Mutations in a nanobody directed at a DAGKc domain-containing protein

The target was a DAGKc domain-containing protein from Alphaproteobacteria, possibly a single domain of it.

Target sequence: MIAPSVLDEILVFVNAQGGSADVVPKLREQWASIHFTHCFEDELCLEKPVREGDTANVYVVDGSEHCMKITSDPDFATGVLIAELSE

Starting nanobody, numbered sequentially along the chain rather than by an antibody scheme: QVQLVESGGSLVQPGGSLRLSCAASGRTSAVFVMGWFRQAPGKEREFVAAILWIFDTENYADSAKGRFTLSRDNTKNTVYLQMNSLKPDDTAVYYCAAGRLNIDDRDPEDYAYWGQGTQVTVSS

Modelled complex:
Amino acid sequence: MIAPSVLDEILVFVNAQGGSADVVPKLREQWASIHFTHCFEDELCLEKPVREGDTANVYVVDGSEHCMKITSDPDFATGVLIAELSE
Amino acid sequence: QVQLVESGGSLVQPGGSLRLSCAASGRTSAVFVMGWFRQAPGKEREFVAAILWIFDTENYADSAKGRFTLSRDNTKNTVYLQMNSLKPDDTAVYYCAAGRLNIDDRDPEDYAYWGQGTQVTVSS
Repeated sequence: MIAPSVLDEILVFVNAQGGSADVVPKLREQWASIHFTHCFEDELCLEKPVREGDTANVYVVDGSEHCMKITSDPDFATGVLIAELSE
Repeated sequence: QVQLVESGGSLVQPGGSLRLSCAASGRTSAVFVMGWFRQAPGKEREFVAAILWIFDTENYADSAKGRFTLSRDNTKNTVYLQMNSLKPDDTAVYYCAAGRLNIDDRDPEDYAYWGQGTQVTVSS
């Protein structure tokens, strides 16, 4: 579960720091209980982000024991995916 | 495009150990899970172990639990499978596989990228 206010804070942080892979270690320092990773937006297909930013979109990921899925519901998510936008 | 290269397969005696490696190259940002599968002659390809990138979580088949350990090198897109207490039943070609999101890590049909395989033989 990731609170909407935490997603807002993550978006602000990512907008300030930039959406490159370098942001992931910084995010992990700020929110140690959240699993962060990075990809490029064009590697995702037909998915809606929970937050849209200046240089990256934010997705949440629901990880069951053997399955890993992007979800639109942060109540079931423990992972955050930072998807870098290309210009 | 992601390329996977396995290494480390060998002939060992029962009770022995091997360490397999799988190096990923190409557009590796598309990889969210890496797994190991194996196939013995005349049998179906079966799940051995997988690591889920986002959650840093390792899943193992029942036959591997307690004997095999996954690890990864965070600076190189490489995973390792440490295999201890090997048995003749572990003899197979071991394949590295890589997948995207929205998959079941046990299902070989869900993995988009595959290596060529490395032979492990445990001879009594």

All structures and outcomes described here were computed, and none was measured in an experiment.

The first variant combined Phe32→Leu, Phe55→Gly and Arg100→Lys in the nanobody, and its predicted binding was reduced. No reliable pose emerged. The two phenylalanines had rested against the target, Phe32 on Cys39, Met68 and Leu81, and Phe55 on a patch including His35, Val61 and Gly79; Arg100 had only grazed target Met68. Lost aromatic packing was a plausible cause, although no single mutation could be blamed. The starting design remained the incumbent, the best so far.

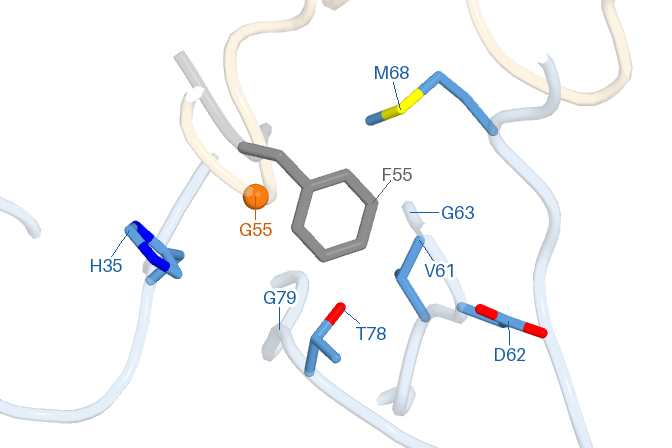
Phe55→Gly is shown near target His35, Val61, Met68 and Gly79, with the old side chain gray, the new one orange and the target's residues blue. In every panel, a dashed line is a polar contact in that particular model; only those that persist from model to model count as bonds in the text.

Ile54→Met, in CDR2, was predicted to improve binding. Isoleucine had touched the target's Thr37, Val61 and Met68. Methionine kept the first two, exchanged Met68 for Gly79 and Leu81, and made a backbone hydrogen bond to His35. Its longer, unbranched chain probably reached farther across the target's strands. This variant became the incumbent.

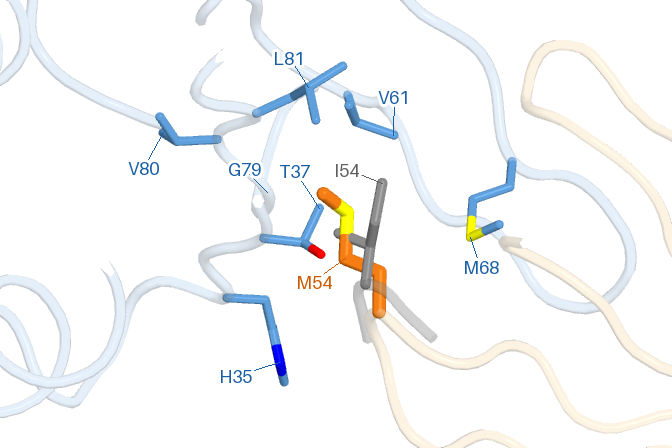
Ile54→Met is shown with target His35, Thr37, Val61, Met68, Gly79 and Leu81.

With Asp105→Val in CDR3, predicted binding was essentially unchanged. Valine gave up one hydrogen bond to target His66 but preserved the packing and the backbone-to-backbone bond, while binder Ile103 gained contact with target Met68. The carboxylate appeared dispensable, and the incumbent stayed.

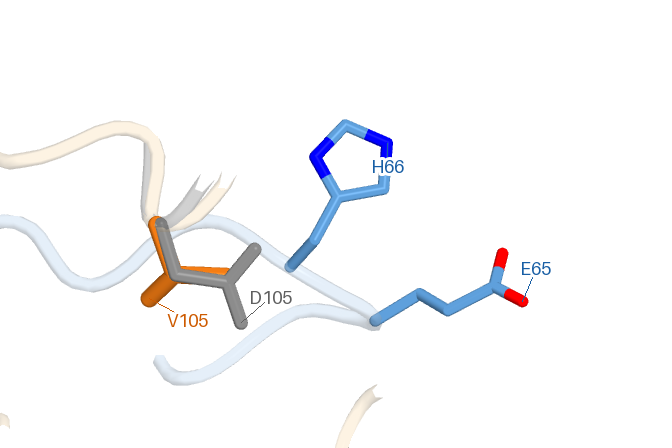
Asp105→Val is shown beside target Glu65 and His66.

Asn102→Asp also left predicted affinity about level. The CDR3 asparagine had hydrogen-bonded to target Glu47 and to the backbones of Met68 and Ile70. Aspartate, which lacks the amide donor, kept only the Met68 bond and settled against Lys69, while binder Ile103 lost its own backbone bond to Met68. Proximity to the positive lysine may have offset these losses. The mutation was not retained.

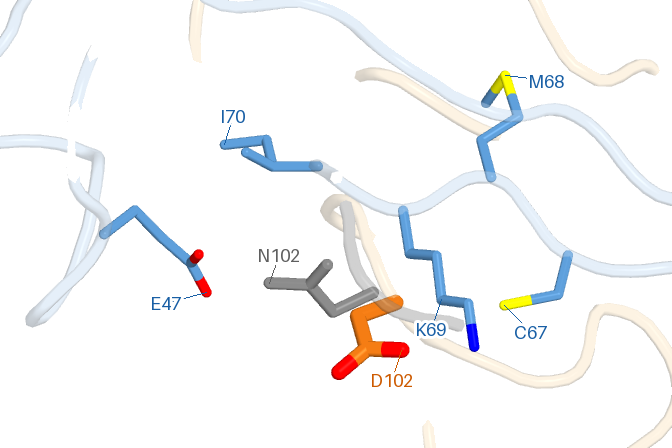
Asn102→Asp is shown with target Glu47, Met68, Lys69 and Ile70.

A variant carrying Met54→Ile, Ile103→Met and Asp105→Ile was expected to be a weaker binder. It could not be placed on the target with confidence, so its contacts were unknown. It reversed the favorable change at position 54 and altered two residues whose backbones had bonded to target Met68 and His66, but these effects could not be separated. The incumbent was kept.

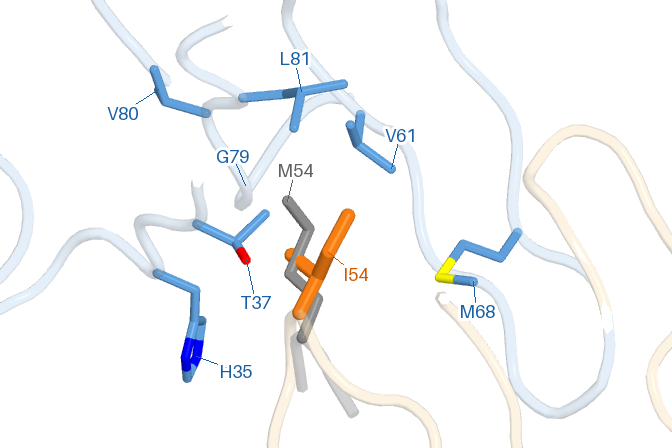
Met54→Ile is shown among target His35, Thr37, Val61, Gly79 and Leu81.

Leu52→Lys, Ile103→Leu and Asp105→Val together gave a higher predicted affinity. In CDR2, Leu52 had simply lain against target Met68. Lysine preserved that contact and added hydrogen bonds to the backbones of Gly63, Glu65 and Cys67, as suits an amino group among the carbonyl oxygens of a loop. Binder Leu103 packed on Met68 while keeping its backbone bond, and Val33 and Met54 also gained contact with that target residue. Val105 had been neutral alone, which pointed toward the other two mutations without deciding between them. All three passed into the new incumbent.

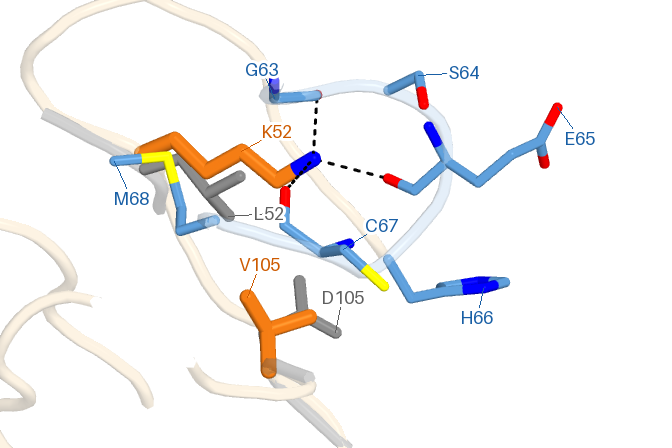
Leu52→Lys and Asp105→Val are shown along the target segment from Gly63 to Met68.

Val33→Ala, in CDR1, made no appreciable difference to predicted binding. The shorter side chain nearly lost touch with target Met68. Elsewhere, binder Met54 and Asn59 each lost a hydrogen bond, while Arg106 gained one to target His66. Valine's contact seemed minor or easily compensated, and the incumbent stood.

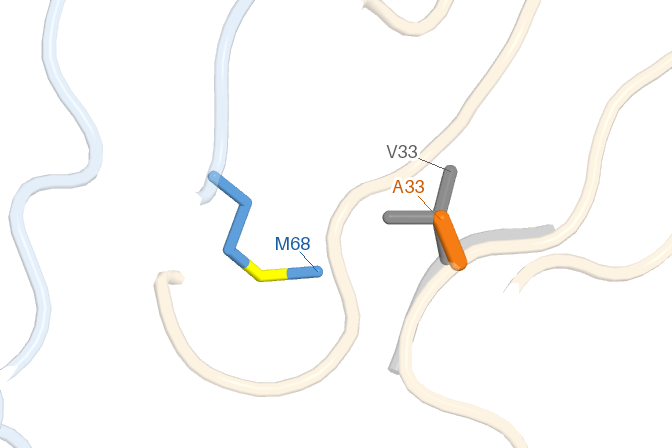
Val33→Ala is shown next to target Met68.

Predicted binding was improved by Trp53→Leu. Neither side chain at this CDR2 position made steady contact with the target, and the only other change was that binder Met54 lost contact with target Val80. The contacts did not explain the gain, though an effect on the loop's shape was conceivable. Leu53 was carried forward.

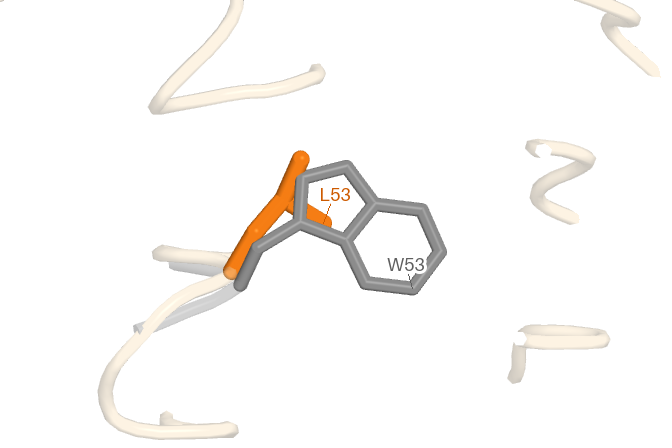
Trp53→Leu is shown with no target residue close enough to be drawn.

Phe32→Thr was predicted to impair binding severely. In the incumbent, this CDR1 ring spanned the target's Thr37, Cys39, Met68 and Leu81, whereas threonine reached only Met68. A small polar side chain presumably left most of this largely nonpolar patch uncovered. Phe32 was retained.

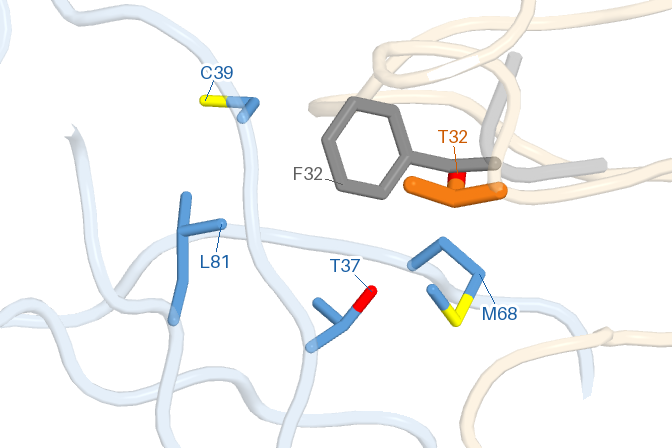
Phe32→Thr is shown facing target Thr37, Cys39, Met68 and Leu81.

The Lys52→Ser variant was expected to be a much weaker binder. Serine made none of lysine's hydrogen bonds to the backbones of target Gly63, Glu65 and Cys67, and scarcely reached Met68. Binder Phe32, Val33 and Leu103 lost their packing on Met68 as well. A short hydroxyl-bearing side chain apparently could not replace a long donor, and the incumbent was unchanged.

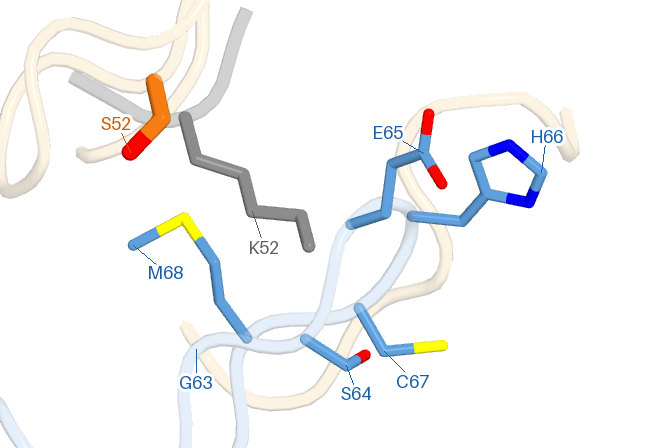
Lys52→Ser is shown with target Gly63, Glu65, Cys67 and Met68.

For Lys52→Trp, too, predicted affinity was far lower. The indole lay against target Cys67 and Met68 but formed none of the hydrogen bonds to the loop backbone, and binder Met54 lost its bond to target His35. Filling the space was evidently insufficient, suggesting that the placement of lysine's amino group mattered. Lys52 stayed.

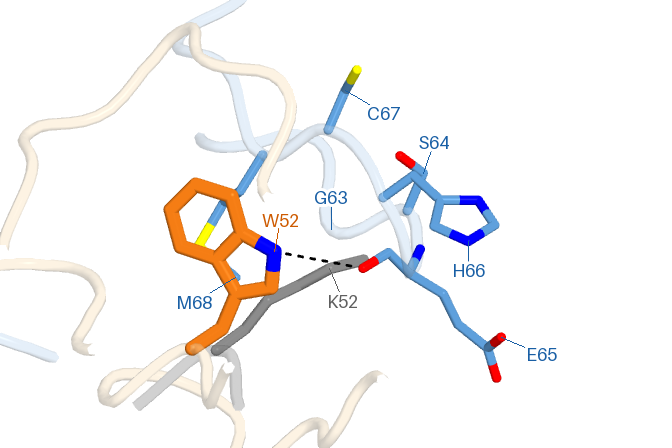
Lys52→Trp is shown against the target segment from Gly63 to Met68.

Leu101→Ile, in CDR3, yielded a variant expected to be a stronger binder. Leucine had packed on target Met68 and Ile70; isoleucine held both and added Lys69, with no other contacts changing. Moving the branch closer to the backbone probably gave a better fit along this strand at the same side-chain size. The variant became the incumbent.

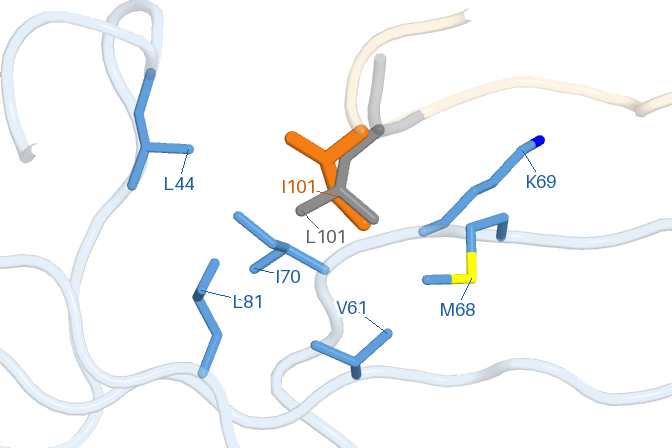
Leu101→Ile is shown with target Met68, Lys69 and Ile70.

Phe55→Ser lowered predicted affinity. The CDR2 ring had covered target His35, Val61, Gly63, Met68 and Gly79, of which serine touched only His35. Binder Met54 and Asn59 also lost hydrogen bonds. Glycines leave the backbone exposed for a flat ring to lie on, and serine was probably too small to use that surface. The mutation was discarded.

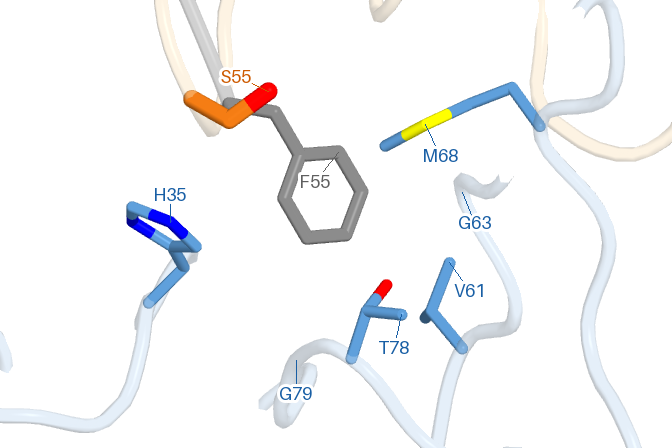
Phe55→Ser is shown near target His35, Val61, Gly63, Met68 and Gly79.

With Phe55→Leu, predicted binding was again reduced. Leucine preserved contact with target His35, Gly63 and Met68 and picked up Thr78, but missed Val61 and Gly79. New packing by binder Met54 and Ile101 did not make up the difference. The site seemed to need the breadth of a ring as well as hydrophobicity, and Phe55 remained.

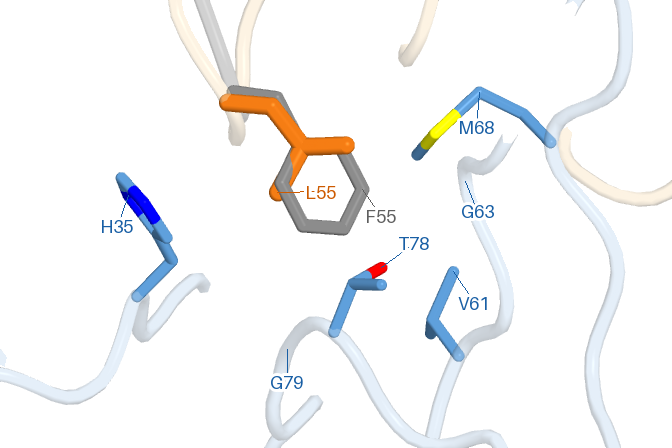
Phe55→Leu is shown with target His35, Val61, Gly63, Met68, Thr78 and Gly79.

Lys52→Phe was predicted to impair binding. The ring packed on target His66, Cys67 and Met68, but had no donor for the backbone groups that lysine had bonded. Binder Val33 and Met54 also lost contact with target Met68. As with serine and tryptophan, the missing hydrogen bonds were the likeliest cause, and the incumbent was kept.

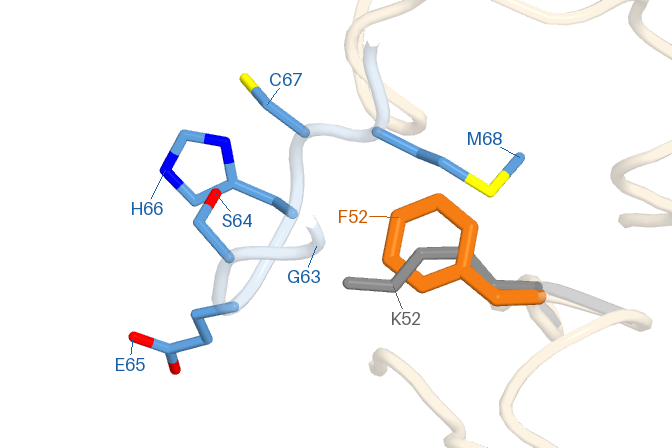
Lys52→Phe is shown beside target Gly63, Glu65, His66, Cys67 and Met68.

Phe55→Tyr left predicted binding about the same. Tyrosine kept most of the ring's packing and added hydrogen bonds to target Thr78 and the backbones of Val61 and Gly79, while binder Met54 and Asn59 lost theirs to target His35 and Glu65. Those losses, or the cost of stripping water from a hydroxyl, may have cancelled the gain. The result supported a preference for an aromatic ring, but did not displace the incumbent.

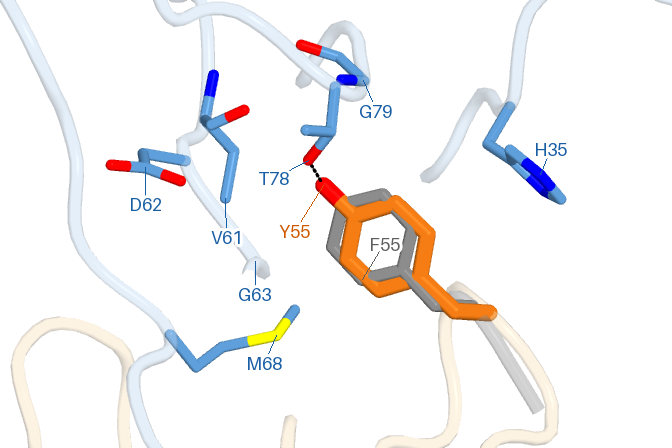
Phe55→Tyr is shown among target His35, Val61, Gly63, Met68, Thr78 and Gly79.

Predicted affinity was lower with Leu103→Thr. This CDR3 position kept its backbone-to-backbone bond with target Met68 but no longer packed against that residue. The comparison suggested that leucine's nonpolar side chain contributed something beyond the main-chain pairing. Leu103 was retained.

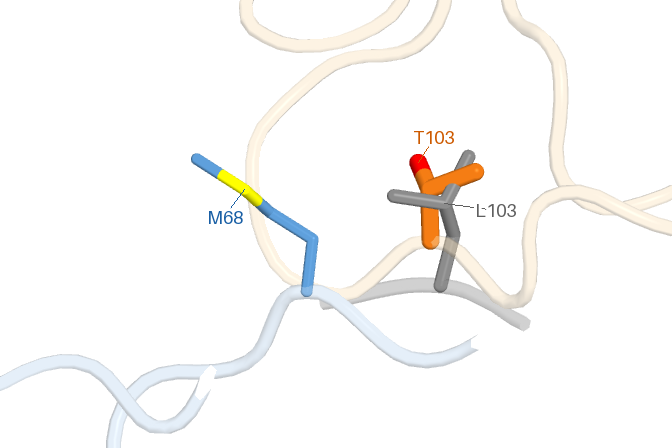
Leu103→Thr is shown next to target Met68.

The Ile101→Phe variant was expected to be a weaker binder. The larger side chain held target Met68 and Ile70 and extended to Val61 and Leu81, but gave up Lys69. Meanwhile binder Phe32 lost its contacts with target Met68 and Leu81, so the new ring probably competed with it for the same surface. Ile101 stayed.

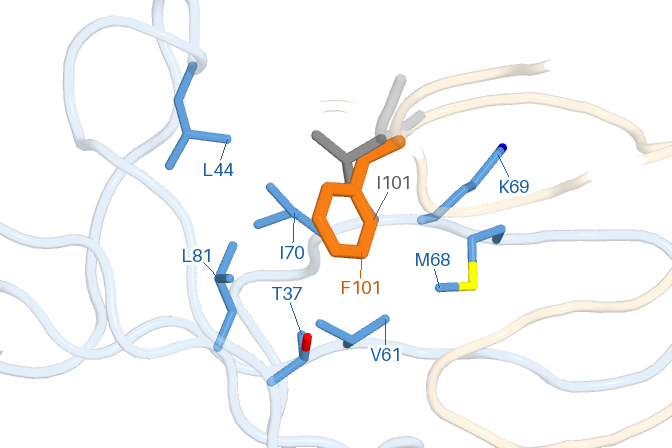
Ile101→Phe is shown with target Val61, Met68, Lys69, Ile70 and Leu81.

The best design overall was the incumbent carrying Leu52→Lys, Trp53→Leu, Ile54→Met, Leu101→Ile, Ile103→Leu and Asp105→Val. Its interface was modelled with confidence, and its predicted affinity was far higher than that of the starting nanobody.

Final sequence: QVQLVESGGSLVQPGGSLRLSCAASGRTSAVFVMGWFRQAPGKEREFVAAIKLMFDTENYADSAKGRFTLSRDNTKNTVYLQMNSLKPDDTAVYYCAAGRINLDVRDPEDYAYWGQGTQVTVSS

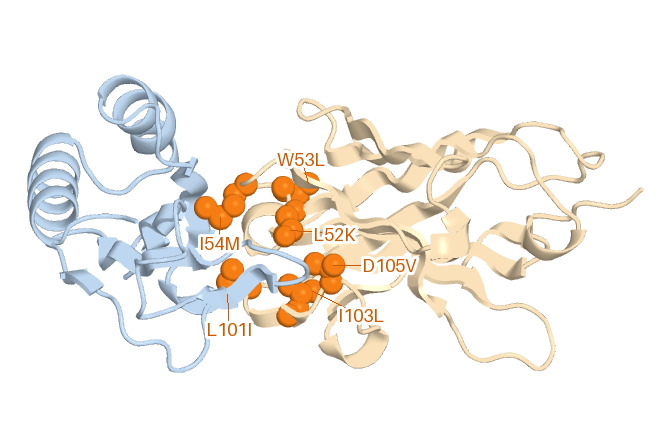
The whole final complex is shown with the target pale blue, the binder pale orange and the side chains that differ from the start as orange spheres.

The predictions favored a binder that surrounded target Met68 and covered the neighboring strands with well-fitted nonpolar side chains. On the nanobody, that meant phenylalanine at 32, phenylalanine or tyrosine at 55, flexible methionine at 54, isoleucine at 101 and leucine at 103. They also favored lysine at 52, donating hydrogen bonds to the backbones of target Gly63, Glu65 and Cys67, and, for no evident reason, leucine over tryptophan at 53.

Binder positions 102, 103 and 105 paired through their backbones with target Met68 and His66, and there was latitude for the side chains at 102 and 105, as at 33. Binder Arg27 kept its salt bridges to target Asp42 and Glu43 in the final model, though their value was never tested. The predictions argued against small polar residues at 32, 55 or 103, leucine in place of the ring at 55, serine or an aromatic residue in place of Lys52, and a ring at 101 that could crowd Phe32.